Refining a minibinder against the damage-inducible protein DinB

The starting design was an 82-residue minibinder that rested its second and fourth helices against the damage-inducible protein DinB from Desulfovibrionales. Every structure and binding outcome described here was predicted by computer, not measured.

Target sequence: MTPTFATQARANAWANELLYAELTKLSPEQFAQPFGVNFGSILGLANHTILADQAWLQRLSGEGQPVTPDTFAAATDFAALRMMREAEDARIVAFADNLDPARLGEVLHYANLKGEPRSEPFALCLAHFFNHQTFHRGQMHALLGVLGFSPPDLDLIFYLAAQRASAS

Starting design: MKRFNEKFGSPEGLKLLLKVVAKKARELYEEYKENDELSLSEKRERIREEVFRYLRERYGEPGLALEAIVDSVVDLVVYGDH

Here is the predicted structure of the unmutated complex.
């Protein structure tokens, strides 16, 4: 059993729900506004995180076709991006709930986005998967602050607090 | 006339834009990756400028949202899986 990964998947979905609720307040201009950051904008980060999650989930599950910039269905429409994010978060939760713990000892073989073959410990790829979500979510959270918004705290410990409140 | 947005603004057009940008950015990255005098960030800026020049010459100026997508794809190619 891997309760840590199941909790991380749900915390990721919870954090994205809160983040995207805040993103509804942005004008289209703010959403696409360029900053001097990797992936350029909140719009760019939203597309990147969905693409990266789809790519990693395909690699980790071994199901479906590789996801690349050439095959990714990017969107500029916020409603479309929100639906894509929700769908991907549901897939991530389902993957984490069905993860066989024996896989944690395996080596994952995949091709990166440049087509180069890679072999990495499965457990580290899985850790990277959740770490990558947190890293870029932090970037979007910070940019909301730069734009003058007050986004909620998205850290894992606040998810745990929210779950305790719901359970009572 | 918004030539760029007419060509790339639909869902099918956006798929084409990603293919065009990814292909061009990969070609440019191959030219720069052997250059030890430029940081990765400096290579990214040069590649970004050349991609936008390439697009503007052929299709005109992108709108803000499509420009944001182009930036995102360039960064994905240059920084790879991170």
């Amino acid at each position: 059993m891997t309760p840590t990964f199941a909790t991380q998947a749900r915390a990721n979905a919870w954090a994205n729900e809160l983040l995207y609720a805040e993103l509804t307040k942005l004008s289209p201009e703010q959403f696409a506004q360029p900053f001097g950051v990797n992936f350029g904008s909140i719009l760019g980060l939203a597309n990147h995180t969905i693409l990266a999650d789809q790519a990693w989930l395909q690699r980790l599950s071994g199901e479906g076709q590789p996801v690349t910039p050439d095959t990714f269905a990017a969107a500029t429409d916020f409603a479309a991006l929100r639906m894509m994010r929700e769908a991907e978060d549901a897939r991530i939760v389902a993957f984490a709930d069905n993860l066989d713990p024996a896989r944690l000892g395996e080596v994952l073989h995949y091709a990166n986005l440049k087509g180069e073959p890679r072999s990495e410990p499965f457990a580290l790829c899985l850790a990277h998967f959740f770490n990558h979500q947190t890293f870029h979510r932090g970037q979007m959270h910070a940019l909301l602050g730069v734009l003058g918004f007050s986004p909620p705290d998205l850290d894992l410990i606040f998810y745990l607090a929210a779950q305790r409140a719901s359970a009572s | 006339m918004k030539r760029f947005n007419e060509k790339f603004g639909s869902p099918e057009g956006l798929k084409l834009l990603l293919k065009v940008v990814a292909k061009k950015a990969r070609e440019l990255y191959e030219e720069y990756k052997e250059n030890d005098e430029l940081s990765l960030s400096e290579k990214r800026e040069r590649i970004r400028e050349e991609v936008f020049r390439y697009l503007r010459e052929r299709y005109g100026e992108p709108g803000l949202a499509l420009e944001a997508i182009v930036d995102s794809v360039v960064d994905l190619v240059v920084y790879g899986d991170h």

The binder's fourth helix ran across target residues Phe39, Leu43, Gly44, Asn47 and Leu51. Its second helix lay against the target loop from Asp70 to Ala75, with binder Arg26 forming a salt bridge to Asp70. In the binder's tail, Asp81 paired with target Arg59. Each round mutated the working design, the best so far, and was judged against it.

Round 1 changed leucine 14 to serine and isoleucine 69 to valine, and predicted affinity was lower. Binder Leu14 had touched target Ala74 and Ala75, while binder Ile69 had met target Asn47 and Thr76. The variant could not be placed reliably. Both mutations removed nonpolar surface, a plausible cost, but neither could be blamed alone.

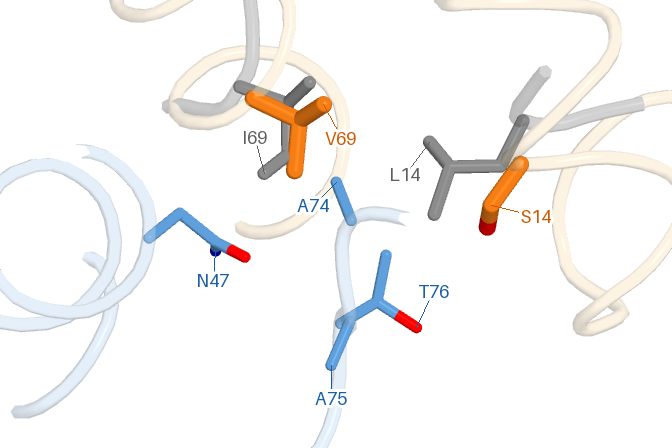
Leucine 14 to serine and isoleucine 69 to valine, with old side chains gray, new ones orange, and target Asn47, Ala74, Ala75 and Thr76 blue. Only one of the repeated predictions is pictured each time, with dashes for its possible hydrogen bonds; only those that persist from model to model count as bonds in the text.

In round 2, leucine 18 to isoleucine left predicted affinity about the same. Leucine had reached from the second helix to target Phe72 and Ala74, whereas isoleucine reached only Ala74, suggesting that the lost contact was worth little. The starting design stayed in place.

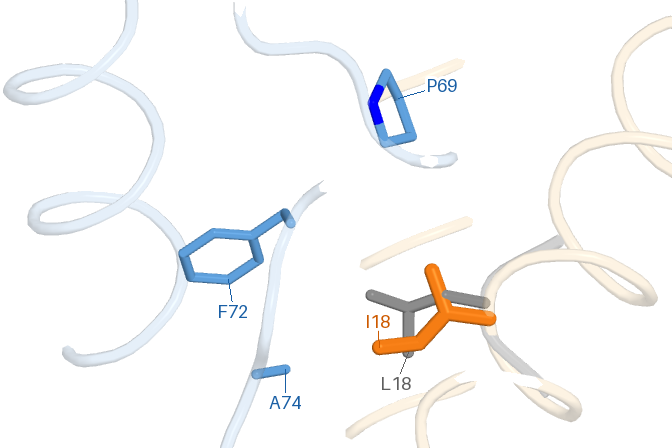
Leucine 18 to isoleucine, beside target Pro69, Phe72 and Ala74.

Round 3 paired leucine 14 to valine with histidine 82 to arginine, with no appreciable change in predicted binding. Valine held on to target Ala74 but lost Ala75. At the binder's tip, histidine had only grazed target His128 and His132, while arginine hydrogen-bonded to His132 through its backbone. Neither mutation was kept.

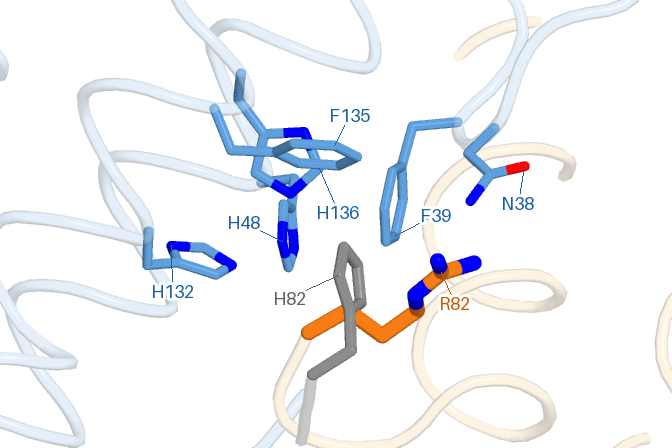
Histidine 82 to arginine, near target Phe39, His48, His132 and His136.

Lysine 19 to alanine and serine 72 to arginine, in round 4, were predicted to weaken binding. Binder Lys19 had lain against target Asp70, and binder Ser72 had hydrogen-bonded to the backbone of target Gly44. No dependable pose emerged, but a long, charged arginine may have been hard to bury against the target helix. The pair was dropped.

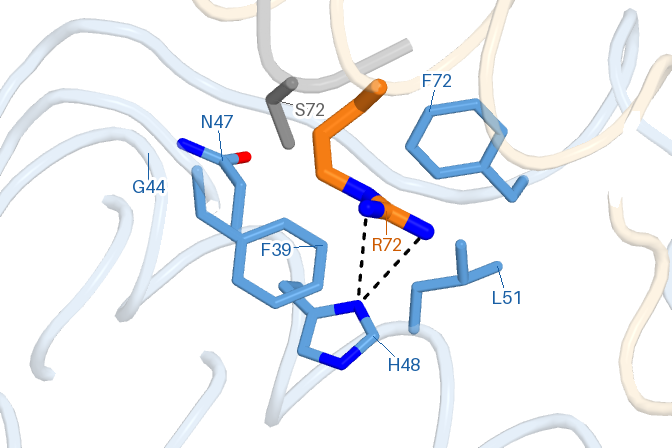
Serine 72 to arginine, among target Phe39, Gly44, Asn47 and His48.

Round 5 tried leucine 76 to lysine, which lowered predicted affinity and was discarded. The leucine had projected from the fourth helix toward target Leu51, Pro69 and Leu113. The lysine's contacts were uncertain, but those nonpolar neighbors would probably offer a charge little compensation for losing its surrounding water.

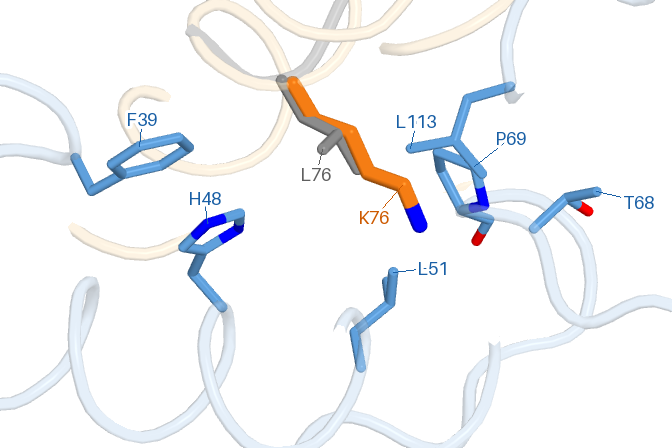
Leucine 76 to lysine, overlaid on the earlier pose, with target Leu51, Pro69 and Leu113.

Predicted affinity also fell with alanine 65 to proline in round 6. The alanine had touched target Thr76, and the variant had no trustworthy placement. Proline lacks a backbone amide hydrogen and restricts the chain, so it may have disturbed the binder's fourth helix. Alanine stayed.

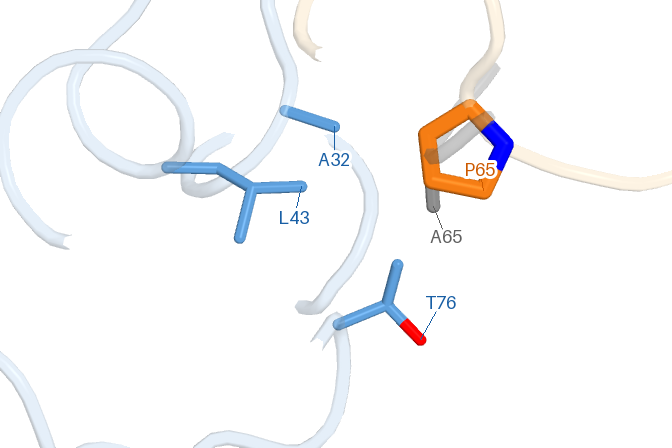
Alanine 65 to proline, overlaid on the earlier pose, with target Ala32, Leu43 and Thr76.

Round 7 changed leucine 18 to alanine, and predicted affinity was higher. Where leucine had pressed against target Phe72 and Ala74, alanine merely brushed Pro69 and Phe72. Binder Leu14 shifted from target Ala74 to Thr76, and binder Ile69 picked up target Ala74. Removing bulk may have let the binder settle better against this loop. The variant became the working design.

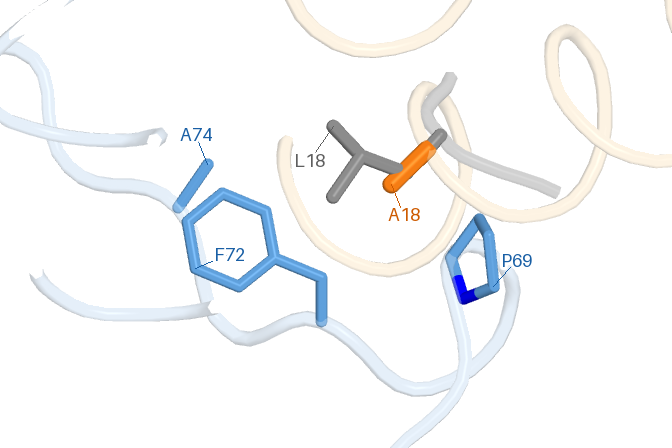
Leucine 18 to alanine, facing target Pro69, Phe72 and Ala74.

In round 8, leucine 14 to phenylalanine with arginine 26 to leucine gave far lower predicted affinity and was rejected. Binder Leu14 had contacted target Ala75 and Thr76, and leucine could not replace binder Arg26 in the salt bridge to target Asp70. With the new pose unresolved, the cause could have been that lost pairing, crowding by the aromatic ring, or both.

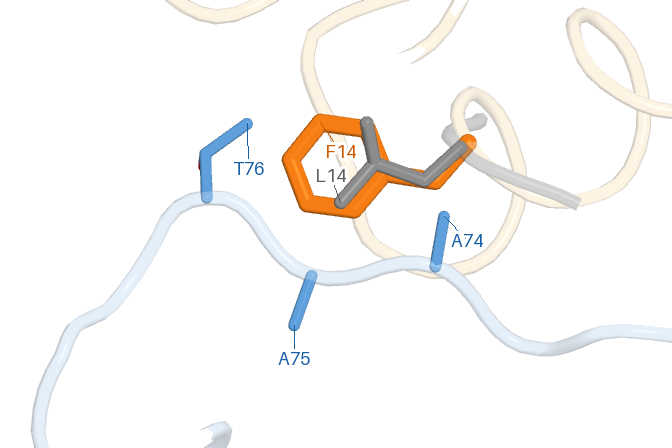
Leucine 14 to phenylalanine, beside target Ala74, Ala75 and Thr76.

Round 9 combined alanine 18 to glutamine with serine 72 to leucine and was predicted to strengthen binding greatly. Unlike alanine, glutamine hydrogen-bonded to the backbone of target Pro69 and Phe72. Leucine gave up serine's bond to target Gly44 but nestled among Phe39, Asn47, His48 and Phe72. An amide suits exposed loop backbone and leucine suits aromatic neighbors, so both may have helped. Both were carried forward.

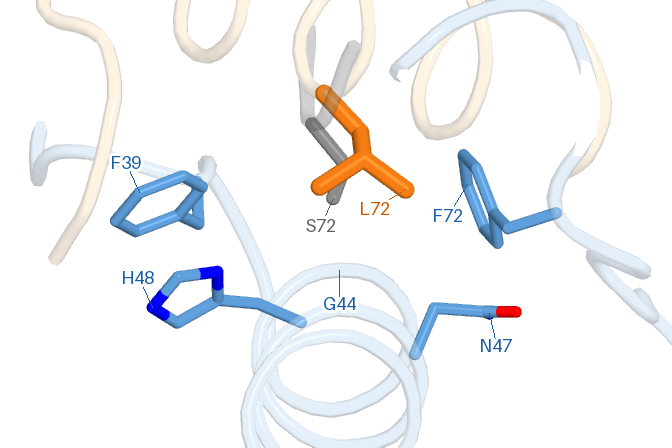
Serine 72 to leucine, among target Phe39, Gly44, Asn47, His48 and Phe72.

With alanine 68 to methionine and leucine 72 to isoleucine, round 10 sharply lowered predicted affinity. Methionine met target Thr76 instead of Leu43. Isoleucine touched target Leu43 and Asn47 but lost the rings of Phe39, His48 and Phe72, and binder Gln18 lost its bond to target Pro69. Added bulk or altered branching may have displaced the helix, and neither mutation was retained.

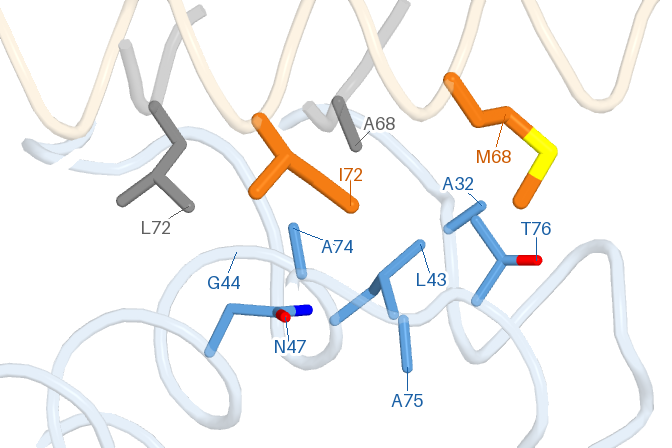
Alanine 68 to methionine and leucine 72 to isoleucine, near target Leu43, Asn47 and Thr76.

Round 11 introduced tyrosine 79 to leucine and histidine 82 to arginine, and predicted affinity rose. Leucine settled against target Asn38, which tyrosine had only skimmed. The backbone of binder residue 82, already bonded to target His48 and His132, now also reached His136, and binder Arg44 gained a hydrogen bond to the backbone of target Val37. Both mutations joined the working design, although the same arginine had brought no net gain in round 3, leaving its share unclear.

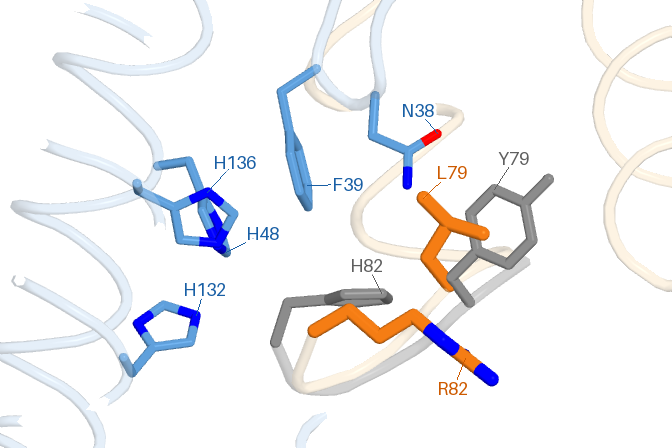
Tyrosine 79 to leucine and histidine 82 to arginine, with target Asn38, His48, His132 and His136.

Alanine 65 to glutamate and leucine 76 to tryptophan, in round 12, were predicted to strengthen binding. Glutamate touched target Thr76, as alanine had. Tryptophan kept leucine's contacts with target Phe39, Leu51 and Pro69, extended to Asn47, His48 and Phe72, and hydrogen-bonded to His48. Its broad ring and polar NH seemed to suit this mixed surface, though it was not tested alone. Both were adopted.

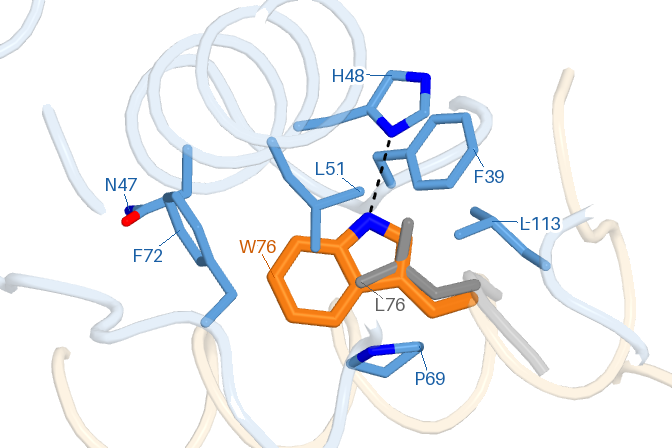
Leucine 76 to tryptophan, among target Phe39, Asn47, His48, Leu51, Pro69 and Phe72.

Round 13 changed glutamine 18 to tyrosine, and predicted affinity dropped. Glutamine had by then been hydrogen-bonding to the backbone of target Pro69, Phe72 and Ala74, whereas tyrosine simply leaned on Pro69. This single mutation suggested that the loop rewarded backbone hydrogen bonds over bulk, consistent with round 7. Glutamine stayed.

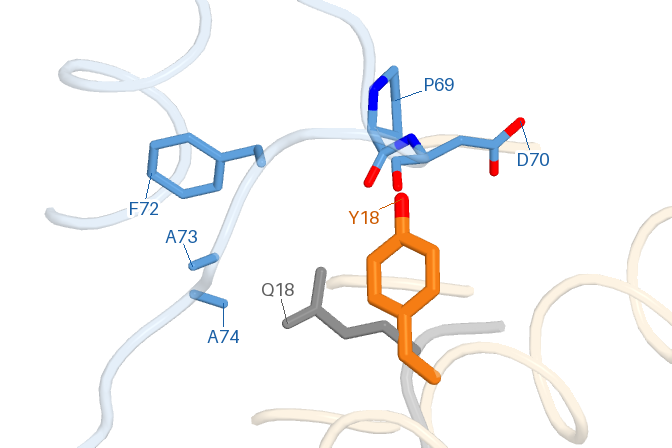
Glutamine 18 to tyrosine, beside target Pro69, Phe72 and Ala74.

In round 14, leucine 14 to lysine and aspartate 81 to asparagine were predicted to weaken binding. Lysine traded contact with target Ala75 for a hydrogen bond to Thr76. Asparagine lost aspartate's salt bridge to target Arg59 and its bond to the Leu113 backbone, keeping just a faint touch on Asn112. The missing negative charge was a likely but unproven cause, and the pair was set aside.

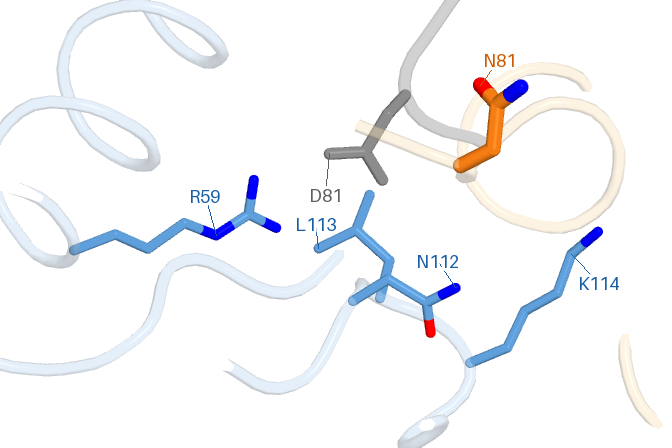
Aspartate 81 to asparagine, near target Arg59, Asn112, Leu113 and Lys114.

Round 15 tested leucine 14 to isoleucine with leucine 64 to valine, and predicted affinity was essentially unchanged. Isoleucine touched target Ala74 in place of Ala75, while valine kept target Ala32 but lost Glu29. These positions appeared to tolerate modest aliphatic swaps, and the working design stood.

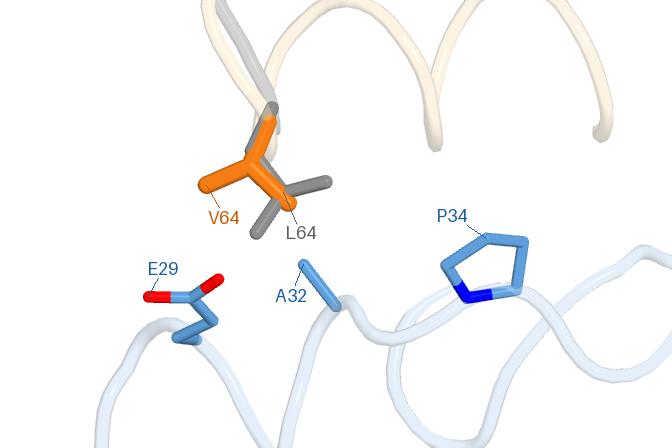
Leucine 64 to valine, beside target Glu29, Ala32 and Pro34.

The best design overall came from round 12, with a confidently modelled interface and far higher predicted affinity than the start. Its net mutations were leucine 18 to glutamine, alanine 65 to glutamate, serine 72 to leucine, leucine 76 to tryptophan, tyrosine 79 to leucine and histidine 82 to arginine.

Final design: MKRFNEKFGSPEGLKLLQKVVAKKARELYEEYKENDELSLSEKRERIREEVFRYLRERYGEPGLELEAIVDLVVDWVVLGDR

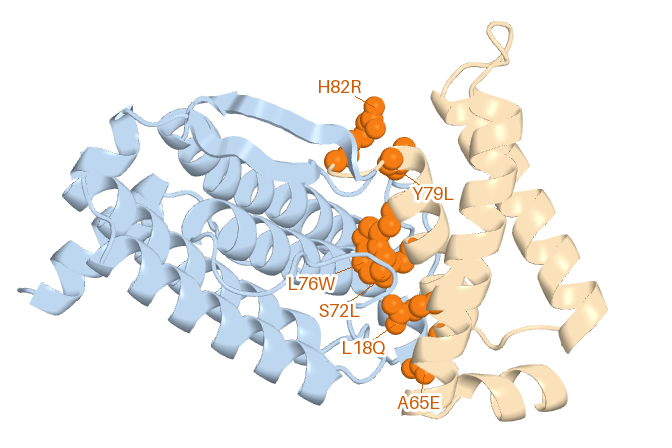
The final complex, with the target pale blue, the binder pale orange and side chains that differ from the start as orange spheres.

The predictions favored a fourth helix anchored by leucine at binder position 72 and tryptophan at 76, together covering target Phe39, Asn47 and His48. Around this core they favored glutamine at binder position 18 to bond with the target's loop backbone, and retention of binder Arg26 and Asp81 opposite target Asp70 and Arg59. Binder Leu79 and Arg82 were favored as a pair, near target Asn38 and the histidines, while binder positions 14 and 64 accepted similar aliphatic residues.

On the binder, the predictions argued most directly against proline at 65, lysine at 76 and bulky, largely nonpolar side chains at 18. Evidence from paired mutations, and therefore less certain, also weighed against arginine or isoleucine at 72, methionine at 68, polar or aromatic residues at 14, and the loss of either salt bridge.